The binder covers a patch of a bacterial virulence factor domain-containing protein where helices lie beside a set of strands. The helices offer a mixture of greasy and acidic side chains, while the strands carry isoleucines and a tryptophan among lysines and arginines.

The target sequence: MPQLITIYWRDIPSQVIAKHGRKSAKVRLSARFQEAIDKAAMRAGRQGSDEYLEDWRRAYEDCGPDLEEKANTRAQALETQFSDDELKRYVKAKGLTPEANPNNTLIKSIQKK

The starting antibody Fv: VH: EVQLQQSGPELVKPGASVKVSCKASGYTFTRYTSYWVKQSHGKSLEWIGYIITGFGAPSYNQKFKGKATLTVDKSSSTAFMHLNSLTSEDSAVYYCARMDPEMGLSADYWGQGTSVTVSS VL: DIVLTQSPASLAVSLGQRATISCKASQSLSSRSYSDRNWYQQKPGQPPKLLIYADDFLNSAIPARFSGSGSGTDFTLNIHPVQEEDAATYYCQQSSRRSMTFGGGTKLEIK

A model of the two together, with the target as the first chain:
């Protein structure tokens, strides 16, 4: 089955890949995402070579057959979901999903797939 | 177009040092890792180390610790490898490559190679 | 350190046939840390060229006659059907944050 792969550093996305067998379509997100990842890694103290690489992860979903369309659609949805202000919140949360209520304790979790 | 332009060949005496440069263009330098490989004449590829370009954070093959030092200059999109205390065993072609930290840790673009010859 | 044992060291294949190149890792690649399996082609006087990355992804502009497969300690590159321009040396690689080792190489000749 075709798969849609989103690549994250912690919870900040970086690119989308749609894959079926040996065919794939890849879309990198805009430069502001990598800038946020870099800032989050520095805030987290994870900018050493081993630590930085450890926090990359892949998220897989089944998708329909039009690989280019699926990758572009997901990439555009991520661009919309992550406004500049939203990315700043992720950076303050050290690359993890921020809490909706600012008075709550920040959720400290690392997911690896 | 992605390009990695390495500095020219080096002919040096034992005990000397060399610094190989690798100028990147056509892509966002800090999005990829700079990767270095040695290939002795008629032999396989041997990884030297990599450097996370955005942080200047290197990691080395244990065999090359003390021999190689990896650095970057982000403002010029250039990676460097310094080899010290050269012997005839260091004579090889040295490659830099762009390595994707996100998929495969794979080297999808390579420099043309820099020949280092250590002769008495 | 992970050692990759590549076999055969050389291989002669007729046009249109299948070439199979094997790579065996000294320890399981899937059990310890995030790691991937890559394949490169190298022609004389040229740098290596990435064919297959992350186990079975075909790199951009690489023909579909190249494929990667495998799991655990064993992985393979298949070339099918073999064409004249495929004469080259092929290297497997295992990449992780701690080790990015290459196999010893397999020279493919067209007979």
């Amino acid at each position: 089955m075709p798969q849609l792969i989103t690549i994250y550093w912690r919870d900040i996305p970086s690119q989308v890949i749609a894959k079926h067998g040996r065919k794939s379509a890849k879309v990198r997100l805009s430069a502001r995402f990598q800038e946020a990842i870099d800032k989050a890694a520095m805030r987290a103290g994870r900018q050493g070579s081993d630590e930085y690489l450890e926090d990359w992860r892949r998220a897989y979903e089944d998708c329909g057959p039009d690989l280019e369309e699926k990758a572009n659609t997901r990439a555009q949805a991520l661009e919309t979901q992550f406004s500049d202000d939203e990315l700043k919140r992720y950076v303050k949360a050290k690359g993890l999903t921020p809490e909706a209520n600012p008075n709550n304790t920040l959720i400290k979790s690392i997911q690896k797939k | 177009e992605v390009q990695l332009q390495q500095s020219g060949p080096e002919l040096v005496k034992p005990g000397a040092s060399v610094k190989v440069s690798c100028k990147a263009s056509g892509y966002t330098f800090t999005r990829y890792t700079s990767y270095w490989v040695k290939q002795s004449h008629g032999k396989s590829l041997e990884w030297i180390g990599y450097i996370i370009t955005g942080f200047g954070a290197p990691s080395y093959n244990q065999k090359f610790k003390g021999k190689a030092t990896l650095t970057v200059d982000k403002s010029s999109s250039t990676a460097f490898m310094h080899l010290n205390s050269l012997t005839s065993e260091d004579s090889a072609v040295y490659y830099c490559a762009r390595m994707d930290p996100e998929m495969g840790l794979s080297a999808d673009y390579w420099g043309q190679g820099t020949s280092v010859t250590v002769s008495s | 350190d992970i050692v990759l044992t590549q076999s055969p060291a050389s291989l002669a294949v007729s046009l249109g046939q299948r070439a199979t190149i094997s790579c065996k890792a000294s320890q399981s690649l899937s059990s310890r840390s995030y790691s991937d399996r890559n394949w490169y082609q190298q022609k004389p006087g040229q740098p290596p060229k990435l064919l297959i990355y992350a186990d079975d992804f075909l790199n951009s502009a690489i023909p579909a006659r190249f494929s990667g497969s495998g799991s655990g300690t064993d992985f393979t590159l298949n070339i099918h059907p073999v064409q004249e321009e495929d004469a080259a040396t092929y290297y497997c690689q295992q990449s992780s944050r701690r080790s990015m080792t290459f196999g010893g190489g397999t020279k493919l000749e067209i007979k």

Every structure and binding effect here is computed, not measured. Numbering runs sequentially along each chain. Binder residues are marked VH or VL, and unmarked residues belong to the target. Each design is compared with the parent sequence, the best one so far.

Q: Is leucine in place of VL Phe57 predicted to favour binding?

A: No, it is unfavourable. The phenylalanine in CDR-L2 rests against Ile5 and Lys19, while leucine keeps only Lys19. The smaller side chain probably covers less of this strand surface.

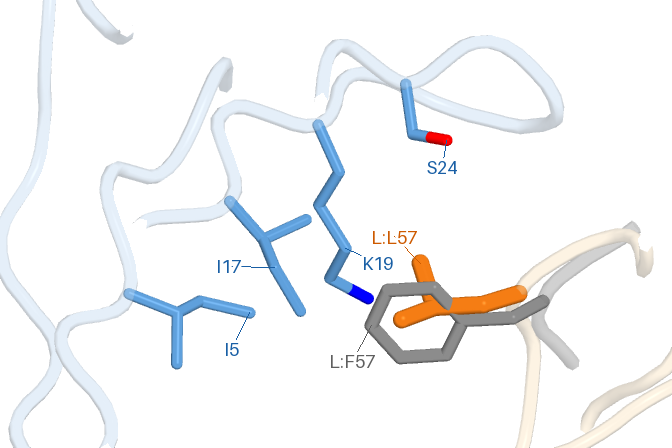
Leucine in place of VL Phe57 near Ile5, Ile17 and Lys19, with the old side chain gray, the new one orange and target residues blue. In every panel, a dashed line is a polar contact in that particular model; the discussion ignores those that don't recur across predictions.

Q: Would asparagine in place of VL Tyr53 be expected to mature affinity?

A: No, predicted affinity stays about flat, and the parent sequence stays. This framework tyrosine hydrogen-bonds to Lys26, whereas asparagine finds no steady partner. The bond seems dispensable, though salt bridges also rearrange nearby and may mask a cost.

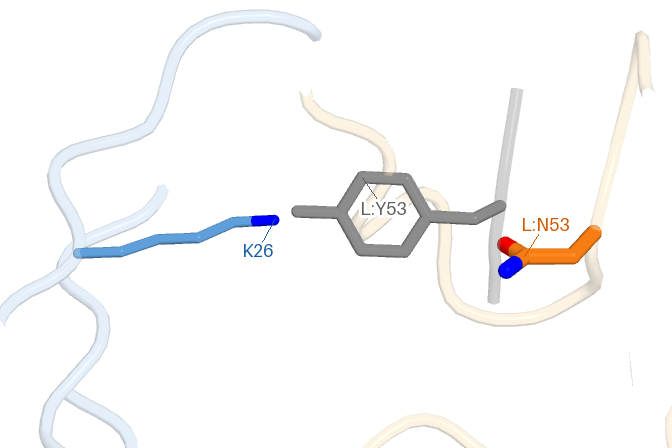
Asparagine in place of VL Tyr53, with Lys26.

Q: Does modelled binding improve with lysine in place of VH Arg31, proline in place of VH Met103, tryptophan in place of VL Phe57 and tyrosine in place of VL Arg98?

A: No, it declines sharply. The lysine, tryptophan and tyrosine all gain contacts, but proline keeps only Ile17 of the methionine's partners, losing Ile7 and Arg58. A shorter, stiffer residue may suit CDR-H3 poorly, though no swap is isolated.

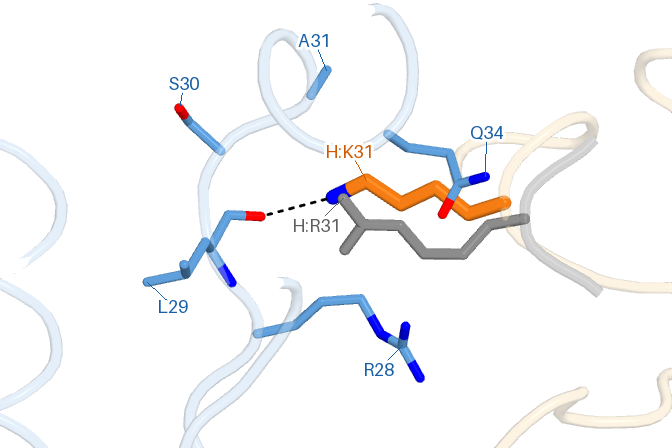
Lysine in place of VH Arg31, with Arg28, Leu29 and Gln34.

Q: Is the prediction favourable for proline in place of VH Ile52, tyrosine in place of VH Phe55, tyrosine in place of VH Ser59 and leucine in place of VL Asp36?

A: No, it is strongly unfavourable, and the binder cannot be placed reliably. In the parent sequence, VH Ile52 and VH Phe55 hold CDR-H2 against the helices, and VL Asp36 pairs with Arg58. Disturbing both regions may be too much.

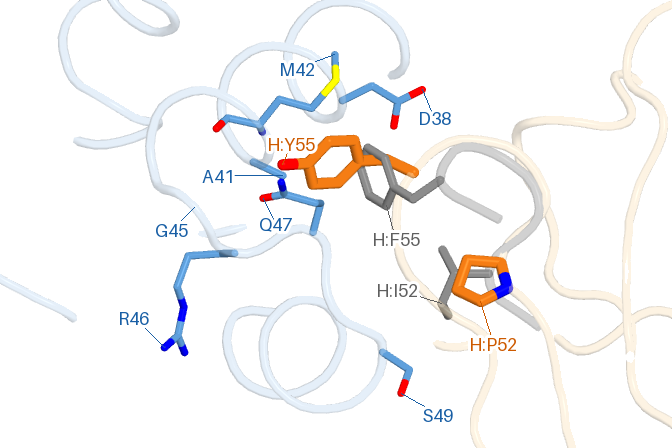
Tyrosine in place of VH Phe55 and proline in place of VH Ile52, laid onto the earlier pose near Asp38, Met42 and Ser49.

Q: Would leucine in place of VH Phe55 raise predicted affinity?

A: No, it erodes it. The ring nestles among Asp38, Ala41, Met42, Gln47 and Tyr52, and leucine reaches only Tyr52. Being greasy is apparently not enough to fill this broad site.

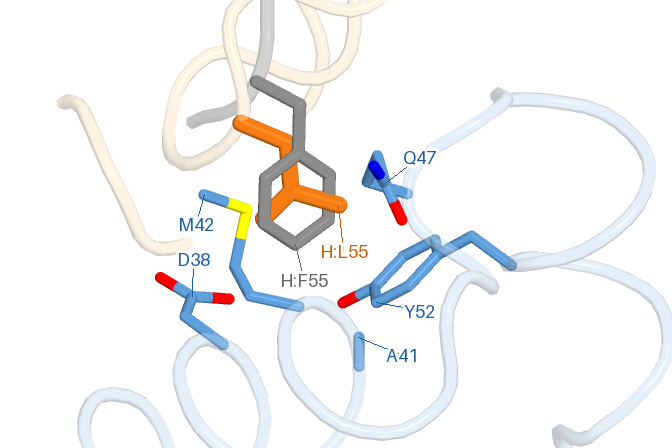
Leucine in place of VH Phe55, with Asp38, Ala41, Met42, Gln47 and Tyr52.

Q: Is computed binding better with serine in place of VH Ala57, aspartate in place of VL Ser31, serine in place of VL Arg32 and tyrosine in place of VL Met100?

A: No, it is far worse. VH Ser57 adds a hydrogen bond to the Gln47 backbone, and the swapped VL positions hardly meet the target before or after. Elsewhere VH Met103 loses Ile7, but the contacts do not explain so large a drop.

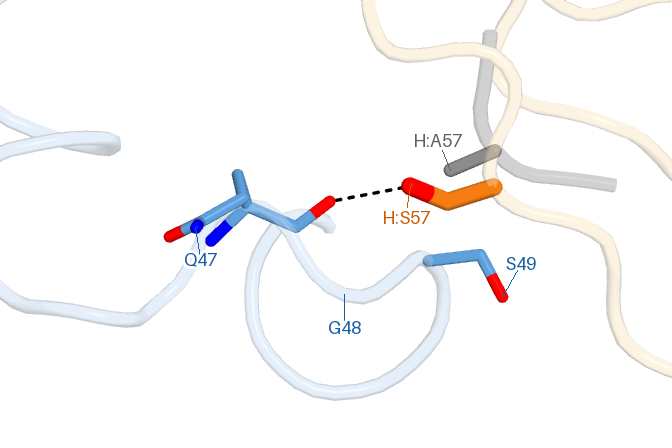
Serine in place of VH Ala57, with Gln47, Gly48 and Ser49.

Q: Are tyrosine in place of VH Asp100 and isoleucine in place of VL Tyr34 favourable in the prediction?

A: No, the pair is unfavourable. VH Tyr100 trades a salt bridge with Arg28 for a hydrogen bond to Gln15, and VL position 34 shifts from Arg58 to Trp56. Losing an acid beside basic strands is a plausible cause, though the swaps cannot be separated.

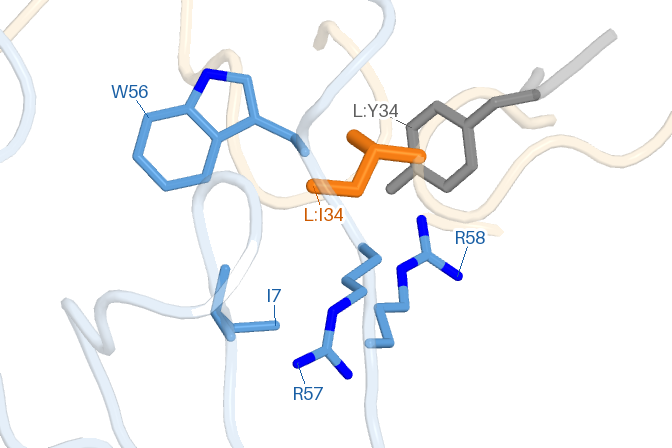
Isoleucine in place of VL Tyr34 near Trp56 and Arg58, with the old binder laid onto the new pose.

Q: Would predicted affinity mature with proline in place of VH Ile52, methionine in place of VH Phe55, valine in place of VH Pro101 and tyrosine in place of VL Phe57?

A: No, it erodes badly, and again no trustworthy pose emerges. Both such designs replace VH Phe55 and put proline where VH Ile52 touches Ser49, Tyr52 and Leu53. That casts suspicion on CDR-H2 without singling out either swap.

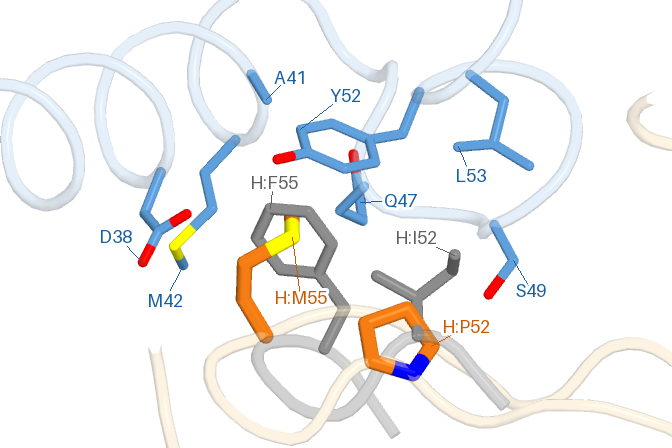
Methionine in place of VH Phe55 and proline in place of VH Ile52, with Met42, Tyr52 and Leu53.

Q: Does glutamate in place of VL Tyr34 improve modelled binding?

A: Yes, binding improves, and this design becomes the parent sequence. The tyrosine in CDR-L1 leans on Arg58 and hydrogen-bonds to it, while glutamate has no steady contact. Contacts do not explain the gain, but a negative charge may suit these basic surroundings from a distance.

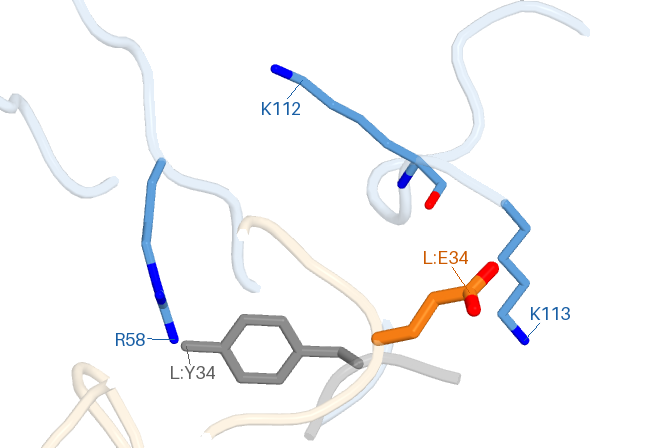
Glutamate in place of VL Tyr34, with Arg58, Lys112 and Lys113.

Q: Are aspartate in place of VH Gly104 and tryptophan in place of VL Glu34 predicted to help?

A: No, they are very unfavourable. Tryptophan restores contact with Arg58 but removes the new acid. The glycine only brushes Arg58, and aspartate finds no partner, so it may crowd or strain CDR-H3. Either swap could be responsible.

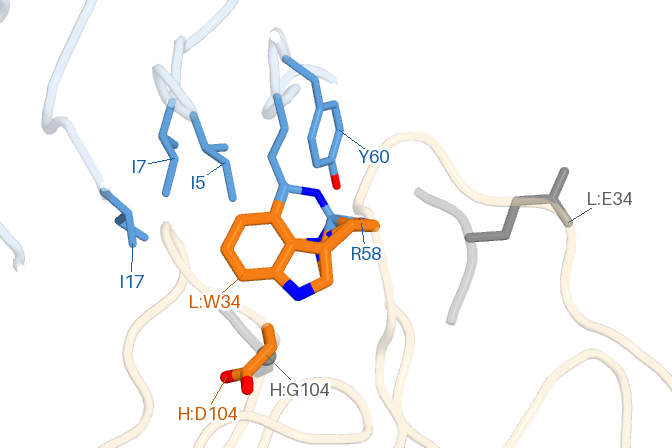
Tryptophan in place of VL Glu34 and aspartate in place of VH Gly104 near Ile7 and Arg58, with the old binder laid onto the new pose.

Q: Is tyrosine in place of VL Ser33 expected to mature affinity?

A: No, predicted affinity erodes. Neither residue touches the target consistently, so the contacts offer no explanation.

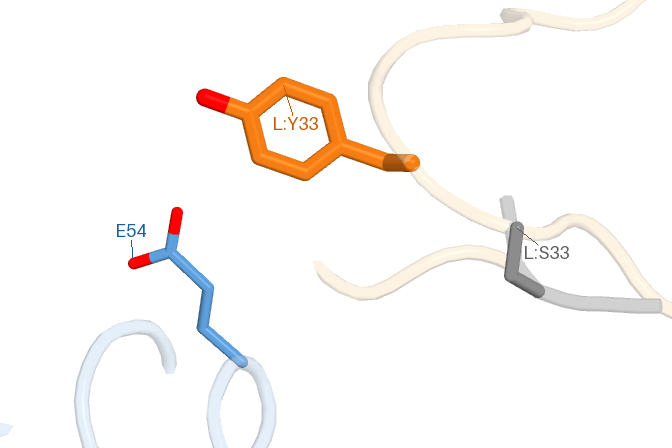
Tyrosine in place of VL Ser33 near Glu54, with the old binder laid onto the new pose.

Q: Does computed binding improve with glutamate in place of VH Phe55 and leucine in place of VL Phe57?

A: No, it declines steeply. Glutamate hydrogen-bonds to Gln47 but abandons the ring's other partners, and VH Pro58 loses its backbone bond to Ser49. A charge probably fits this partly greasy site poorly. VL Leu57 touches Ile17 and Lys19, but has already proved unfavourable alone.

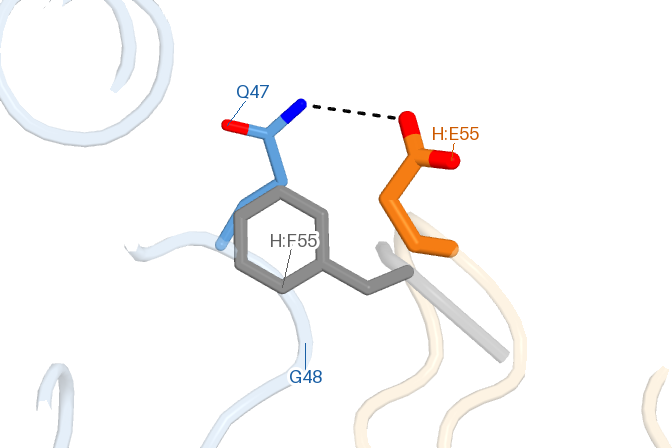
Glutamate in place of VH Phe55 near Gln47 and Gly48, with the old binder laid onto the new pose.

Q: Does the prediction favour phenylalanine in place of VH Arg31, serine in place of VH Glu102, phenylalanine in place of VL Leu58 and lysine in place of VL Arg97?

A: Yes, and all four enter the parent sequence. VH Phe31 lies against Ala31 and Gln34, ending a like-charge encounter with Arg28. VH Ser102 gives up the salt bridge to Arg28 but keeps Gln15 and Trp56. VL Phe58 still meets Arg22, and VL Lys97 still meets Leu53 and Glu54. Less repulsion may contribute, but the credit belongs to the set.

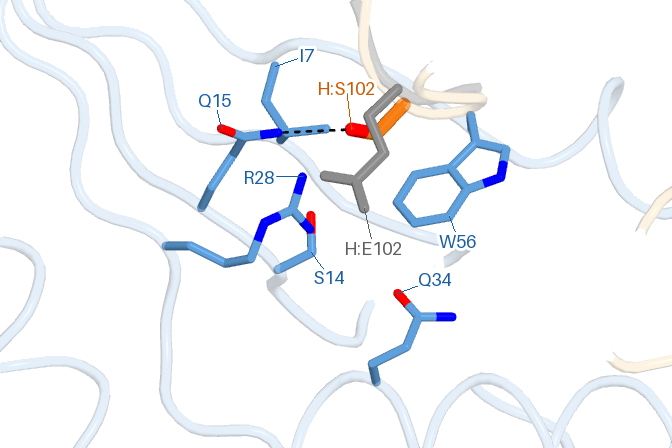
Serine in place of VH Glu102, with Gln15, Arg28 and Trp56.

Q: Would isoleucine in place of VH Thr33 and valine in place of VH Gly54 mature predicted affinity?

A: Yes, and both are carried forward. Neither old residue has a steady contact. Now valine sits against Asp38, isoleucine grazes Leu53, and VL Lys97 gains a salt bridge with Glu54. Together the swaps probably make a snugger fit against the helices.

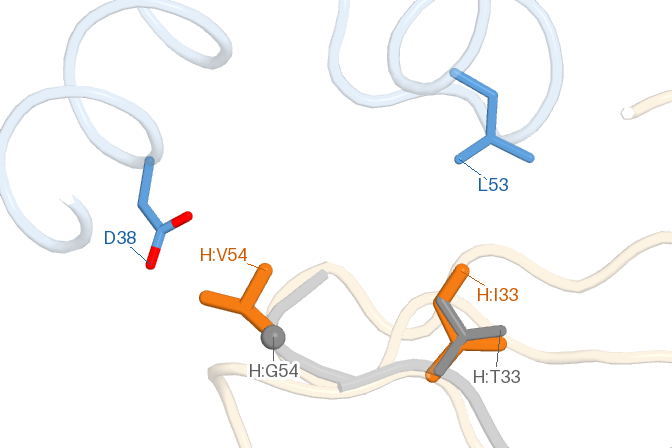
Valine in place of VH Gly54 and isoleucine in place of VH Thr33, with Asp38 and Leu53.

Q: Is modelled binding improved by arginine in place of VH Phe31, isoleucine in place of VH Val54, serine in place of VH Ala57 and leucine in place of VL Phe58?

A: No, it declines. Isoleucine keeps Asp38, leucine keeps Arg22, and serine again bonds to the Gln47 backbone. Arginine brings positive charge back beside Arg28, which fits the repulsion idea without proving it.

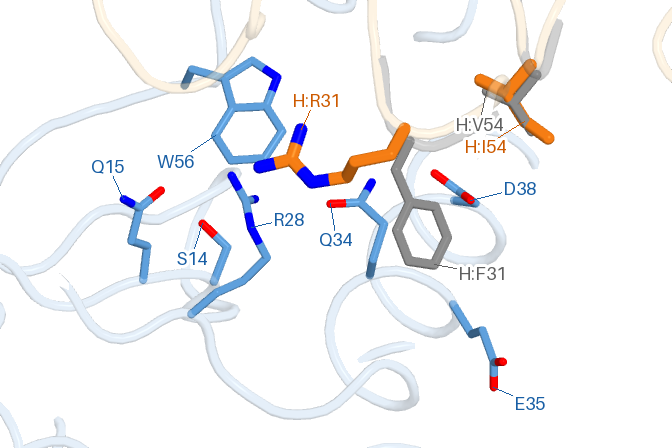
Arginine in place of VH Phe31 and isoleucine in place of VH Val54, with Arg28, Gln34 and Asp38.

Q: Is glutamine in place of VH Thr30 predicted to be favourable?

A: It is roughly neutral and is not kept. Neither side chain engages the target from this CDR-H1 position, which probably explains the indifference.

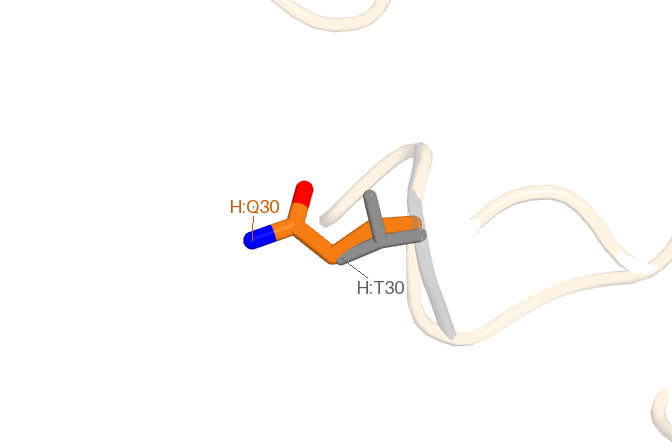
Glutamine in place of VH Thr30, with no target residue close enough to draw.

Q: Would lysine in place of VL Arg32 be expected to mature affinity?

A: No, predicted affinity stays about level, so arginine remains. Lysine keeps the charge but loses contact with Tyr60, which seems to matter little.

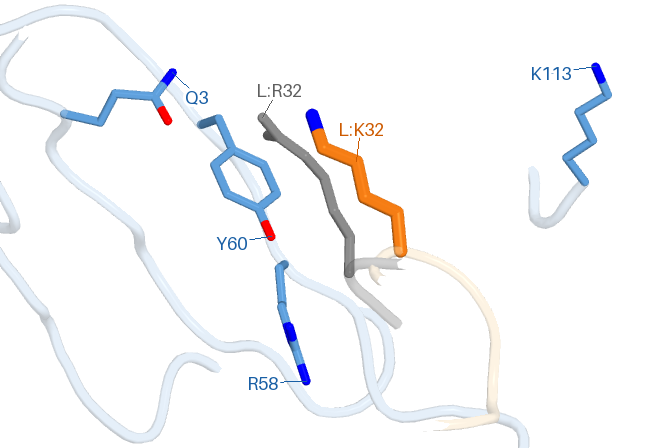
Lysine in place of VL Arg32, with Arg58 and Tyr60.

The best design carries VH Phe31, VH Ile33, VH Val54, VH Ser102, VL Glu34, VL Phe58 and VL Lys97. It is predicted to bind far better than the start, with a confidently modelled interface.

Its sequence: VH: EVQLQQSGPELVKPGASVKVSCKASGYTFTFYISYWVKQSHGKSLEWIGYIITVFGAPSYNQKFKGKATLTVDKSSSTAFMHLNSLTSEDSAVYYCARMDPSMGLSADYWGQGTSVTVSS VL: DIVLTQSPASLAVSLGQRATISCKASQSLSSRSESDRNWYQQKPGQPPKLLIYADDFFNSAIPARFSGSGSGTDFTLNIHPVQEEDAATYYCQQSSKRSMTFGGGTKLEIK

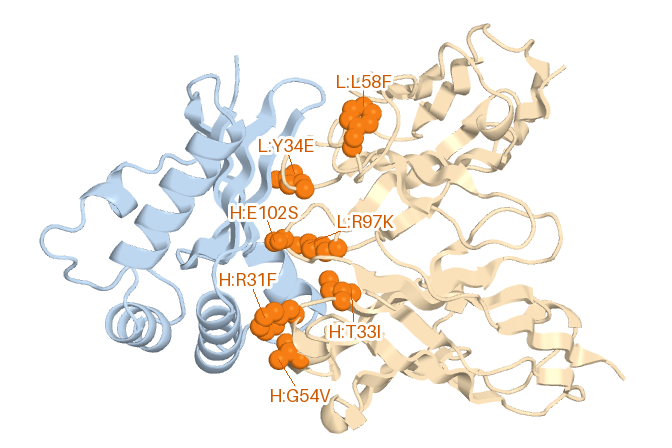
The final complex, with the target pale blue, the binder pale orange and side chains that differ from the start as orange spheres.

On the helices, the predictions favour a hydrophobic CDR-H2, with a broad ring at VH Phe55, flanked by VH Ile52 and VH Val54. On the strands, they favour the ring of VL Phe57 over Ile17 and Lys19, and the best design keeps VH Met103 against Ile17. It also meets the basic residues with acids: VH Asp100 for Lys26 and Arg28, VL Asp36 for Arg58, VL Asp56 for Lys19, and VL Glu34 without steady contact.

The predictions discourage shrinking VH Phe55 or VL Phe57 to leucine, and putting tyrosine at VL position 33. Less certainly, since these swaps come only in groups, they argue against proline at VH position 52 or 103, an acid at VH position 55 and a positive charge facing Arg28.